The target is the molybdopterin synthase sulfur carrier subunit from Bacillales: MIKVLFFAGMQEAAGTSEMTWDRETVTVEEVRKHVQEVYPQLVQAGVVPVAVNEEFAGEEDPVQAGDTVAFIPPVSGG

The starting binder is a 114-residue nanobody (VHH): QVQLVESGGGLVQAEGSLRLSCLVSGDTDFSPGMGWYRQAPGKQREFVARIRRSGSTQYADSVRGRFTISKDNSKKTLYLQMGSLQPEDTAVYYCRLDTEYAYWGQGTQVTVSS

Folding the sequences together gives this model.
């Protein structure tokens, strides 16, 4: 199980703070696509910075069962 | 601003070795994690290895046991020691600094002949 966390506006738009995905190994890019499939209203899921186990990660990075993927939208207001 | 410059690529025979370097310059404390990625012709760029902020490392299965990632903080340089090279390792190799919006180098070509 991969755990996905939503914060701020993404949490509000998804209606939940988290989801899970039953996969052994995927990439960050695949996590983004899956999130967009489950929550089409999360229009920024393709571009928002992502951390895997609390370290920023890129699209190509592996995500494994037991990992936590956090979508970290920038705080608007700047 | 931050710049990453890869070097050390070239043509090498199968079973050979190469050491890639990635020099980081600009306004950074060189503390974020870094990694190596590669892109073969006609394929998507793929993960090769990373060294985290903590110093721990991770490798793609295809290179584990053959490649070693390391950092020299005093020289602001990331390294990839590649051993037992095979033709399928042929690719452009890129380094990346793991920040909120990542910085990438320009790439260095590695060609492994059979």
């Amino acid at each position: 199980m991969i755990k996905v966390l939503f914060f701020a506006g993404m949490q509000e738009a998804a209606g939940t703070s988290e989801m899970t995905w039953d996969r052994e190994t995927v990439t960050v890019e695949e996590v983004r696509k899956h999130v967009q499939e489950v929550y089409p209203q999360l229009v920024q899921a393709g571009v928002v910075p992502v951390a895997v186990n609390e370290e920023f990660a890129g699209e190509e990075d592996p995500v494994q069962a037991g990992d936590t993927v956090a979508f970290i939208p920038p705080v608007s207001g700047g | 601003q931050v710049q990453l410059v890869e070097s050390g690529g070239g043509l090498v025979q199968a079973e050979g070795s190469l050491r890639l370097s990635c020099l980081v310059s600009g306004d950074t404390d060189f503390s974020p994690g870094m990694g190596w990625y590669r892109q073969a012709p006609g394929k998507q760029r793929e993960f090769v290895a990373r060294i985290r902020r903590s110093g721990s490392t991770q490798y793609a299965d295809s290179v584990r046991g053959r490649f070693t990632i390391s950092k020299d903080n005093s020289k602001k340089t990331l390294y990839l020691q590649m051993g037992s090279l095979q033709p399928e390792d042929t690719a452009v190799y890129y380094c990346r600094l793991d920040t909120e919006y990542a910085y990438w180098g320009q790439g260095t070509q590695v060609t492994v002949s059979s």

The site consists mostly of target loops, where acidic E55, E60 and D61 lie alongside nonpolar P49, F56, A57 and P62. In the starting complex, the binder's framework residues Y37, R45, F47 and W104 gather around target E60. Binder R50 and R96 form salt bridges with target D61, and binder R52 rests against target E55. In CDR3, E100 contacts target P49 and F56, and Y101 contacts P49.

All complexes here are computer models, so the binding outcomes drawn from them are predictions, not measurements. Residues are numbered sequentially along each chain, not by an antibody scheme. Each mutant is made from the incumbent, the best design so far, and compared with it.

## Mutant 1

R96->H, E100->R and Y101->H, all in CDR3, give a poorer predicted binder. The original residues supply a salt bridge to target D61 and contacts with P49 and F56. The mutant cannot be placed reliably on the target, so its contacts are unknown. Histidine is shorter than arginine and mostly neutral, which makes position 96 a plausible but unproven source of the loss.

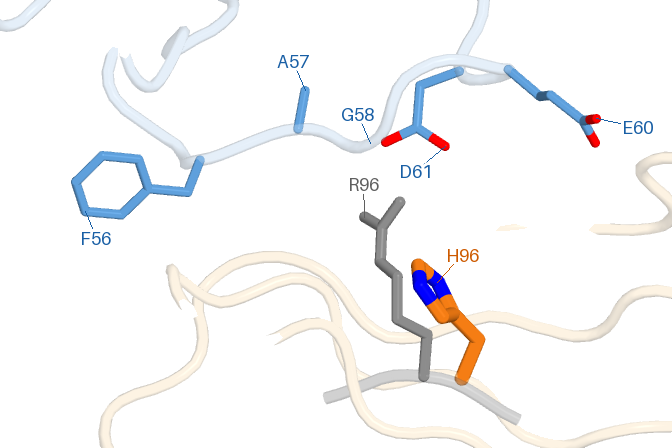
R96->H with the old side chain in gray, the new one in orange, and target F56, A57, G58, E60 and D61 in blue. Here and below, any dashes link polar atoms that lie close in one sampled model; the description keeps to bonds found in a majority of the models.

## Mutant 2

With R52->F, R53->P and D98->E, computed binding goes down. In the incumbent, CDR2 residues R52 and R53 meet target E55, the latter only lightly, and D98 in CDR3 grazes target F56. The mutant has no dependable modeled position. Removing both arginines beside an acidic residue may cost favorable electrostatics, and proline could also distort the loop.

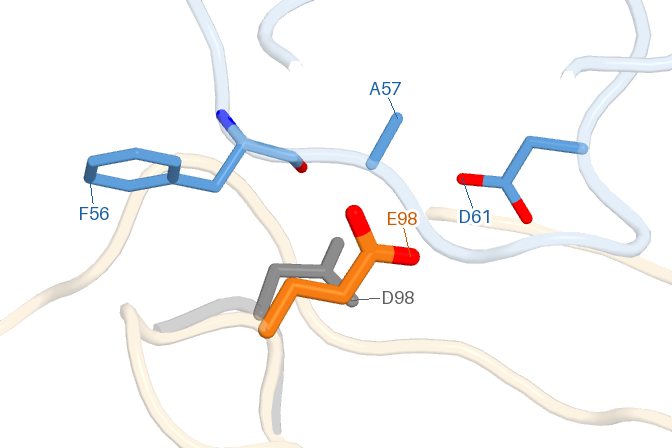
D98->E near target F56, A57 and D61, with the mutant overlaid on the incumbent's pose.

## Mutant 3

Combining Q58->F in CDR2 with E100->Y and Y101->S in CDR3 lowers computed binding. Beforehand, binder Q58 just reaches target P62, while E100 and Y101 cover the target's P49 and F56 patch. Serine offers much less surface to P49 than tyrosine does, but the new complex is too uncertain to show which mutation matters.

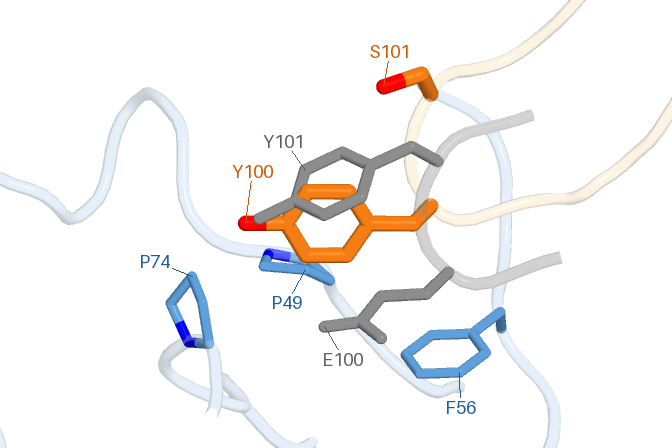
E100->Y and Y101->S with target P49, F56 and P74.

## Mutant 4

The mutant carrying R50->Q, R96->F and T99->L is a poorer predicted binder. R50 in CDR2 and R96 in CDR3 both pair with target D61 in the incumbent, whereas T99 only brushes target F56. No clear binding mode emerges afterward. Neither glutamine nor phenylalanine is charged, so leaving D61 without a positive partner is a likely cost.

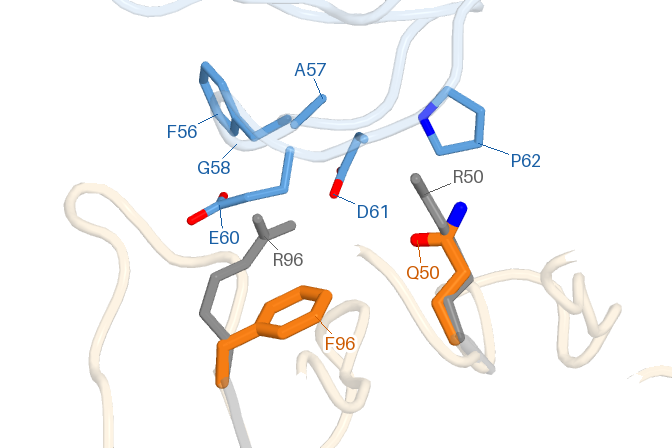
R96->F and R50->Q overlaid on the incumbent's pose, near target residues including E60, D61 and P62.

## Mutant 5

D98->T alone makes a better predicted binder. Where the aspartate in CDR3 hardly meets target F56, threonine sits against both F56 and A57. Binder R96 also gains a salt bridge to target E60.

Threonine's methyl group probably suits this nonpolar spot better than a carboxylate, and removing a negative charge may ease the approach to an acidic surface. This mutant becomes the incumbent, carrying T98 forward.

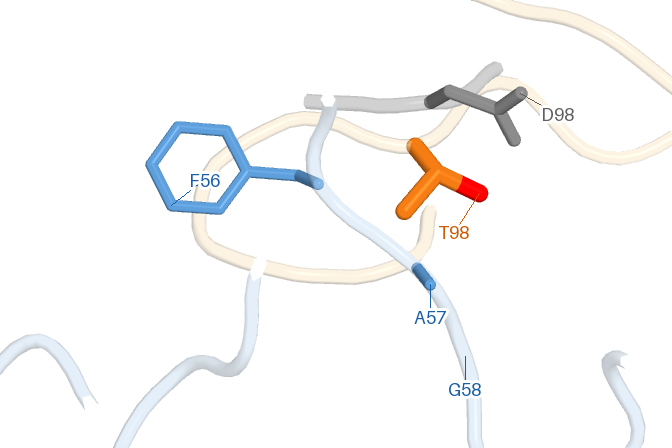
D98->T beside target F56, A57 and G58.

## Mutant 6

After G33->I, R50->Y and E100->W, computed binding goes down sharply. The incumbent uses the backbone of G33 in CDR1 to hydrogen-bond with target E55, R50 to pair with target D61, and E100 to contact target F56. The mutant's placement is unresolved. It gives up a charged partner for D61 without supplying another, which may contribute, as may the added bulk.

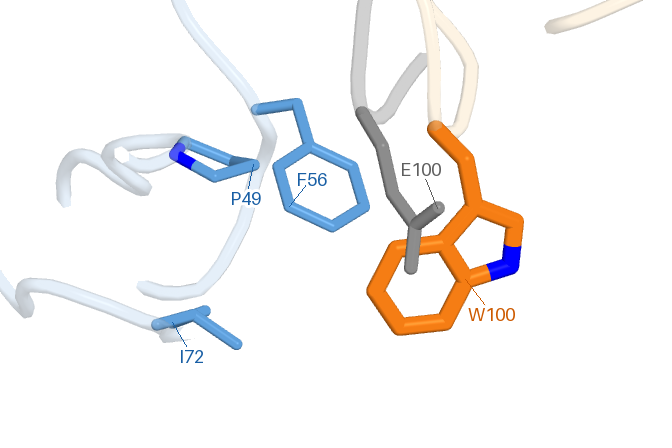
E100->W with target P49, F56 and I72, the mutant superimposed on the incumbent's pose.

## Mutant 7

R50->L, R96->K and T99->V yield a much poorer predicted binder. In the incumbent, R50 bridges to target D61, R96 bridges to E60 and D61, and T99 lies at the edge of F56. The new contacts cannot be assigned with confidence. Lysine keeps the charge at 96 but lacks arginine's broad guanidinium group, so it may serve these acids poorly once R50 is also gone.

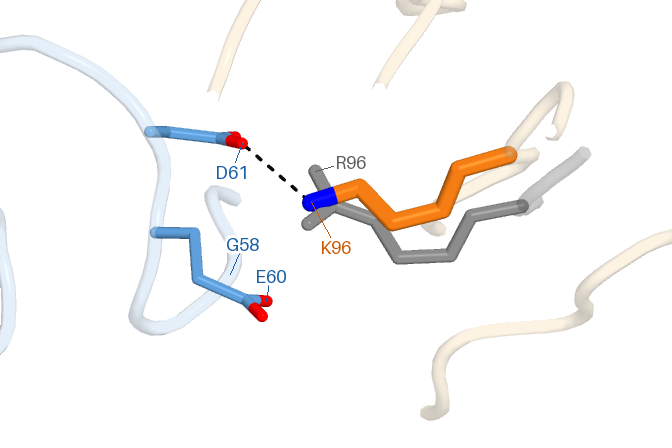
R96->K alongside target G58, E60 and D61.

## Mutant 8

With G33->R, R50->I and E100->Y, computed binding goes up sharply. In place of glycine's backbone hydrogen bond to target E55, R33 lies against E55 and A57 and forms salt bridges with E55 and D61. Binder I50 retains only a faint contact with D61, so R33 appears to take over the job of R50. Binder Y100 covers target P49 as well as F56, where the incumbent's glutamate meets only F56, and an aromatic ring plausibly fits that patch better.

Elsewhere, binder F47 picks up contact with target E60, and binder Q58 settles against target P62. The gain belongs to the three mutations together, and all pass into the new incumbent.

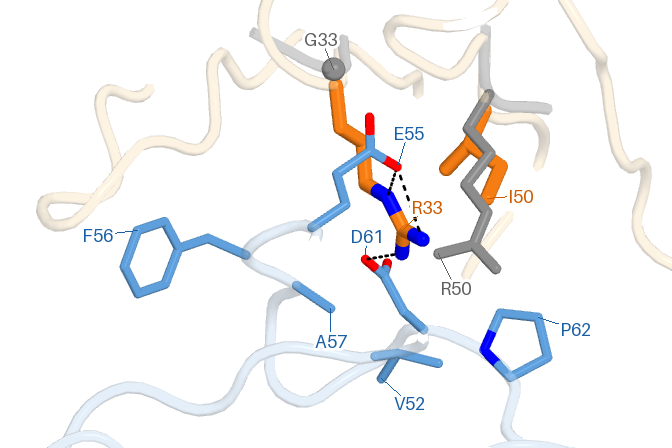
G33->R and R50->I with target V52, E55, F56, A57, D61 and P62.

## Mutant 9

Introducing R52->A, T98->I and T99->S produces a far poorer predicted binder. The incumbent's R52 leans on target E55, T98 fits against F56 and A57, and T99 skims F56. Modeling gives no trustworthy arrangement for the mutant. Alanine removes reach and charge near E55, and isoleucine may be too large at 98, but these effects cannot be separated.

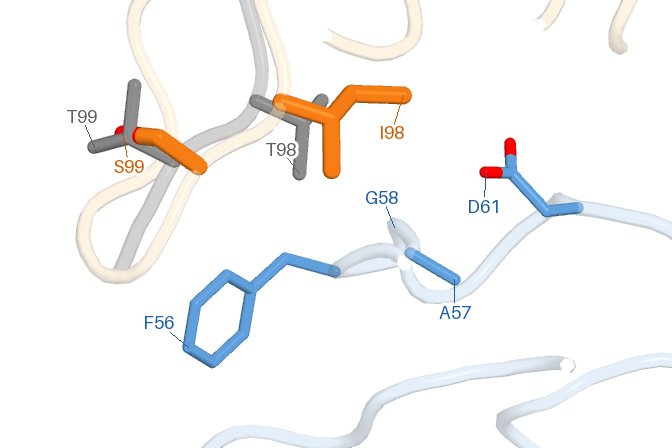
T98->I and T99->S near target F56, A57, G58 and D61.

## Mutant 10

R33->S, T98->H and Y100->I send computed binding down steeply. These mutations replace the arginine that pairs with target E55 and D61, along with the side chains covering target P49, F56 and A57. Where the mutant sits is uncertain. Serine is too short and uncharged to imitate R33, and the altered CDR3 shapes may add to the loss.

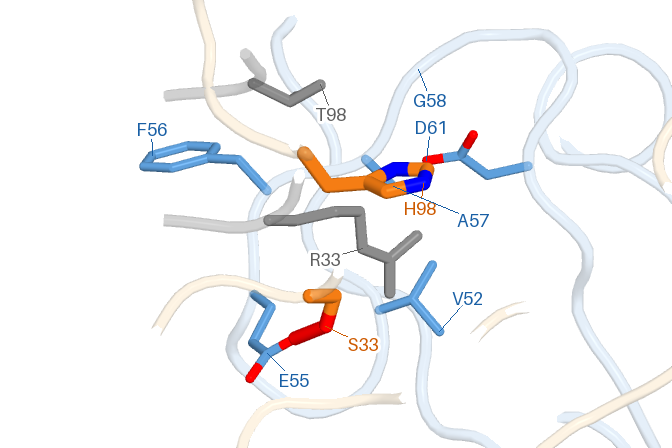
R33->S and T98->H among target residues including E55, F56, A57 and D61.

## Mutant 11

The combination R53->S, T99->V and Y100->K is a much poorer predicted binder, although its modeled contacts change little. Binder S53 keeps the backbone hydrogen bond to target E55 and adds further hydrogen bonding to it. V99 grazes target F56 as threonine does, and K100 still lies on target P49 and F56. Binder F47 loses its contact with target E60.

These contacts do not readily explain so large a drop. One possibility is that a flexible, charged lysine is a poor substitute for a ring on a nonpolar surface.

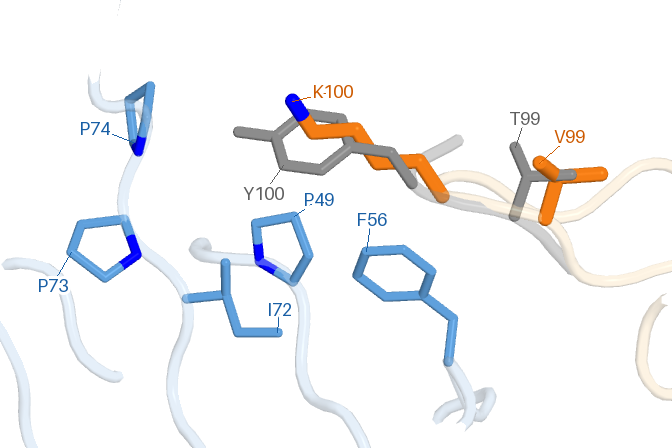
Y100->K and T99->V with target P49, F56, I72, P73 and P74.

## Mutant 12

When R33->H, T98->F and Y100->W are made together, computed binding falls a long way. No reliable complex is available to compare with the incumbent's. Histidine is unlikely to reproduce the salt bridges from R33 to target E55 and D61. Larger rings may also crowd the places where T98 and Y100 meet target F56 and its neighbors.

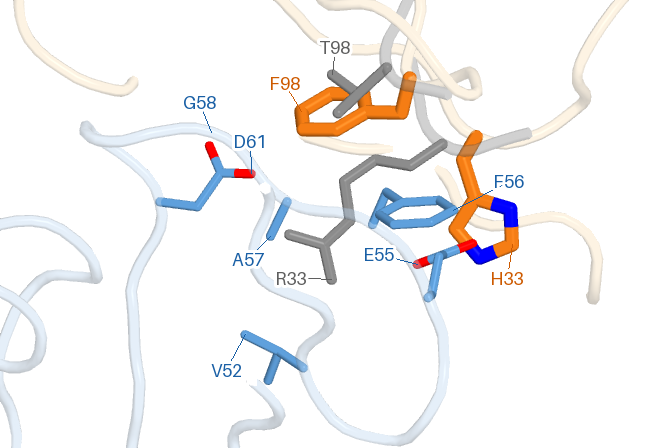
R33->H and T98->F laid over the incumbent's pose, near target residues including E55, F56, A57 and D61.

## Mutant 13

T28->V and P32->N in CDR1, with A102->L in CDR3, give a better predicted binder. Position 28 has no stable target contact before or after, and N32 loses proline's marginal contact with target E55. L102 just reaches target G58, whereas alanine has no consistent partner. Binder R33 no longer rests on target A57 but keeps its salt bridges.

The contacts do not account for the gain, which might instead reflect loop shape. All three mutations are carried forward in the new incumbent.

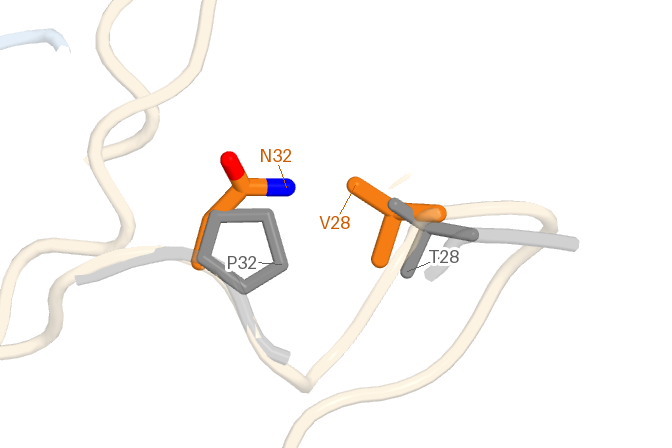
P32->N and T28->V, with no target residue near enough to be drawn.

## Mutant 14

On reverting R33->G alone, computed binding goes down by a large margin. Glycine restores the backbone hydrogen bond to target E55, but the side-chain contact with E55 and the salt bridges to E55 and D61 disappear. Because nothing else is mutated, this isolates the importance of R33 in the incumbent. Its long, positive side chain probably matters because it reaches both acids at once.

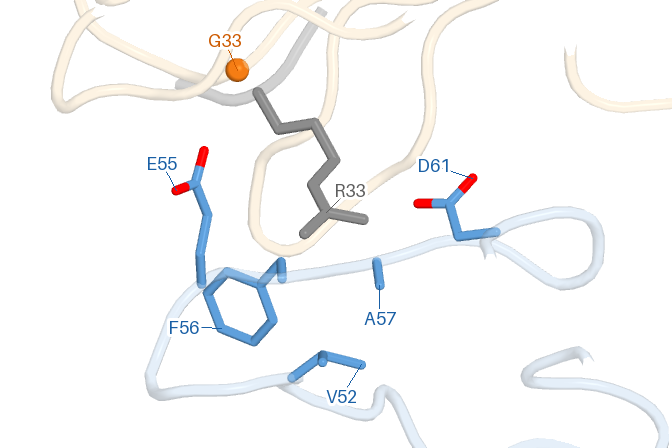
R33->G beside target V52, E55, F56, A57 and D61.

## Mutant 15

R33->L, R52->L and Q58->Y make a far poorer predicted binder. Both arginines engage target E55 in the incumbent, R33 also pairs with D61, and binder Q58 lies against target P62. The mutant finds no well-defined position. Leucine can mimic part of arginine's aliphatic stem but not its charge, which suggests that nonpolar contact is not enough around E55.

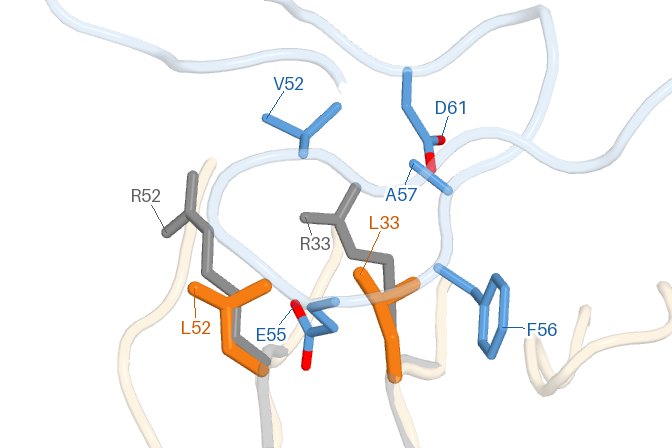
R33->L and R52->L superimposed on the incumbent's pose, with target V52, E55, F56, A57 and D61.

## Mutant 16

With R96->L, Y100->P and L102->V in CDR3, computed binding drops greatly. The replaced residues provide salt bridges to target E60 and D61, cover for P49 and F56, and a glancing contact with G58. The new interface cannot be read with any certainty. Losing the arginine and the aromatic ring could each hurt, and proline may also bend the loop.

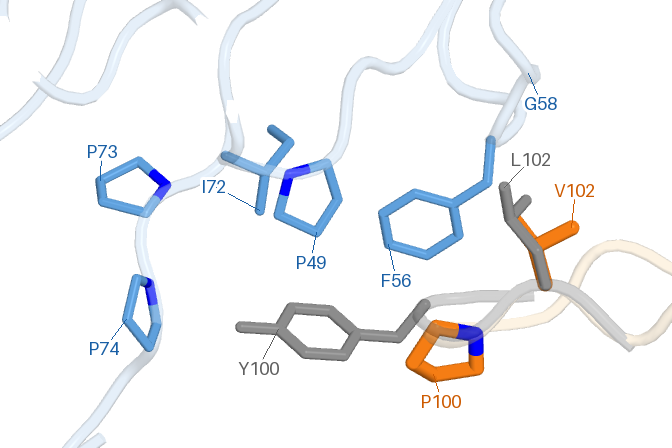
Y100->P and L102->V overlaid on the incumbent's pose, near target residues including P49, F56 and G58.

## The final design

The best design overall is mutant 13: QVQLVESGGGLVQAEGSLRLSCLVSGDVDFSNRMGWYRQAPGKQREFVAIIRRSGSTQYADSVRGRFTISKDNSKKTLYLQMGSLQPEDTAVYYCRLTTYYLYWGQGTQVTVSS

It carries T28->V, P32->N, G33->R, R50->I, D98->T, E100->Y and A102->L, and is a far better predicted binder than the start. Its interface is modeled with confidence.

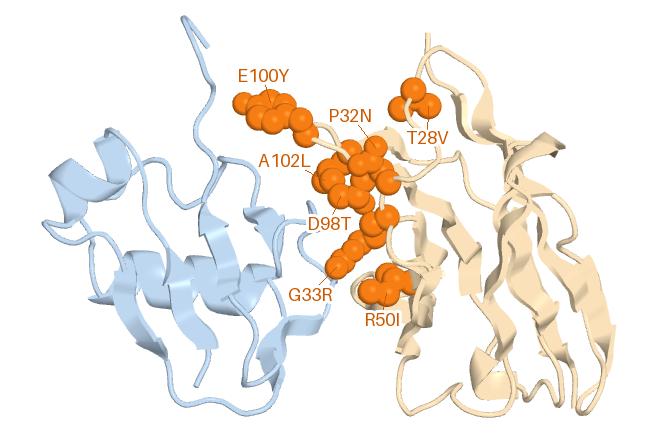
The final complex, with the target in pale blue, the binder in pale orange, and side chains that differ from the start as orange spheres.

The predictions favor arginines facing the target's acids. Binder R33, which bridges to target E55 and D61, has the most direct support. Binder R96 pairs with E60 and D61, R45 pairs with E60, and R52 and the backbone of R53 meet E55. The unmutated framework aromatics Y37, F47 and W104 surround target E60, with Y37 also hydrogen-bonding to D61, while binder F47 and Q58 cover target P62.

On the nonpolar side, the predictions favor a small, neutral threonine over aspartate at binder position 98, against target F56 and A57. The best design has tyrosine at 100, over target P49 and F56, though that mutation is never tested alone and also appears in a poorer predicted binder.

The models argue against removing R33, and every mutant that replaces R52 or R96 also fares worse, always with other mutations present. Losing R50 is tolerated only in the combination that introduces R33. Bulkier residues at 98 appear only in losing combinations, so the safer predicted choice is to keep that position compact and leave the target's acids with their arginine partners.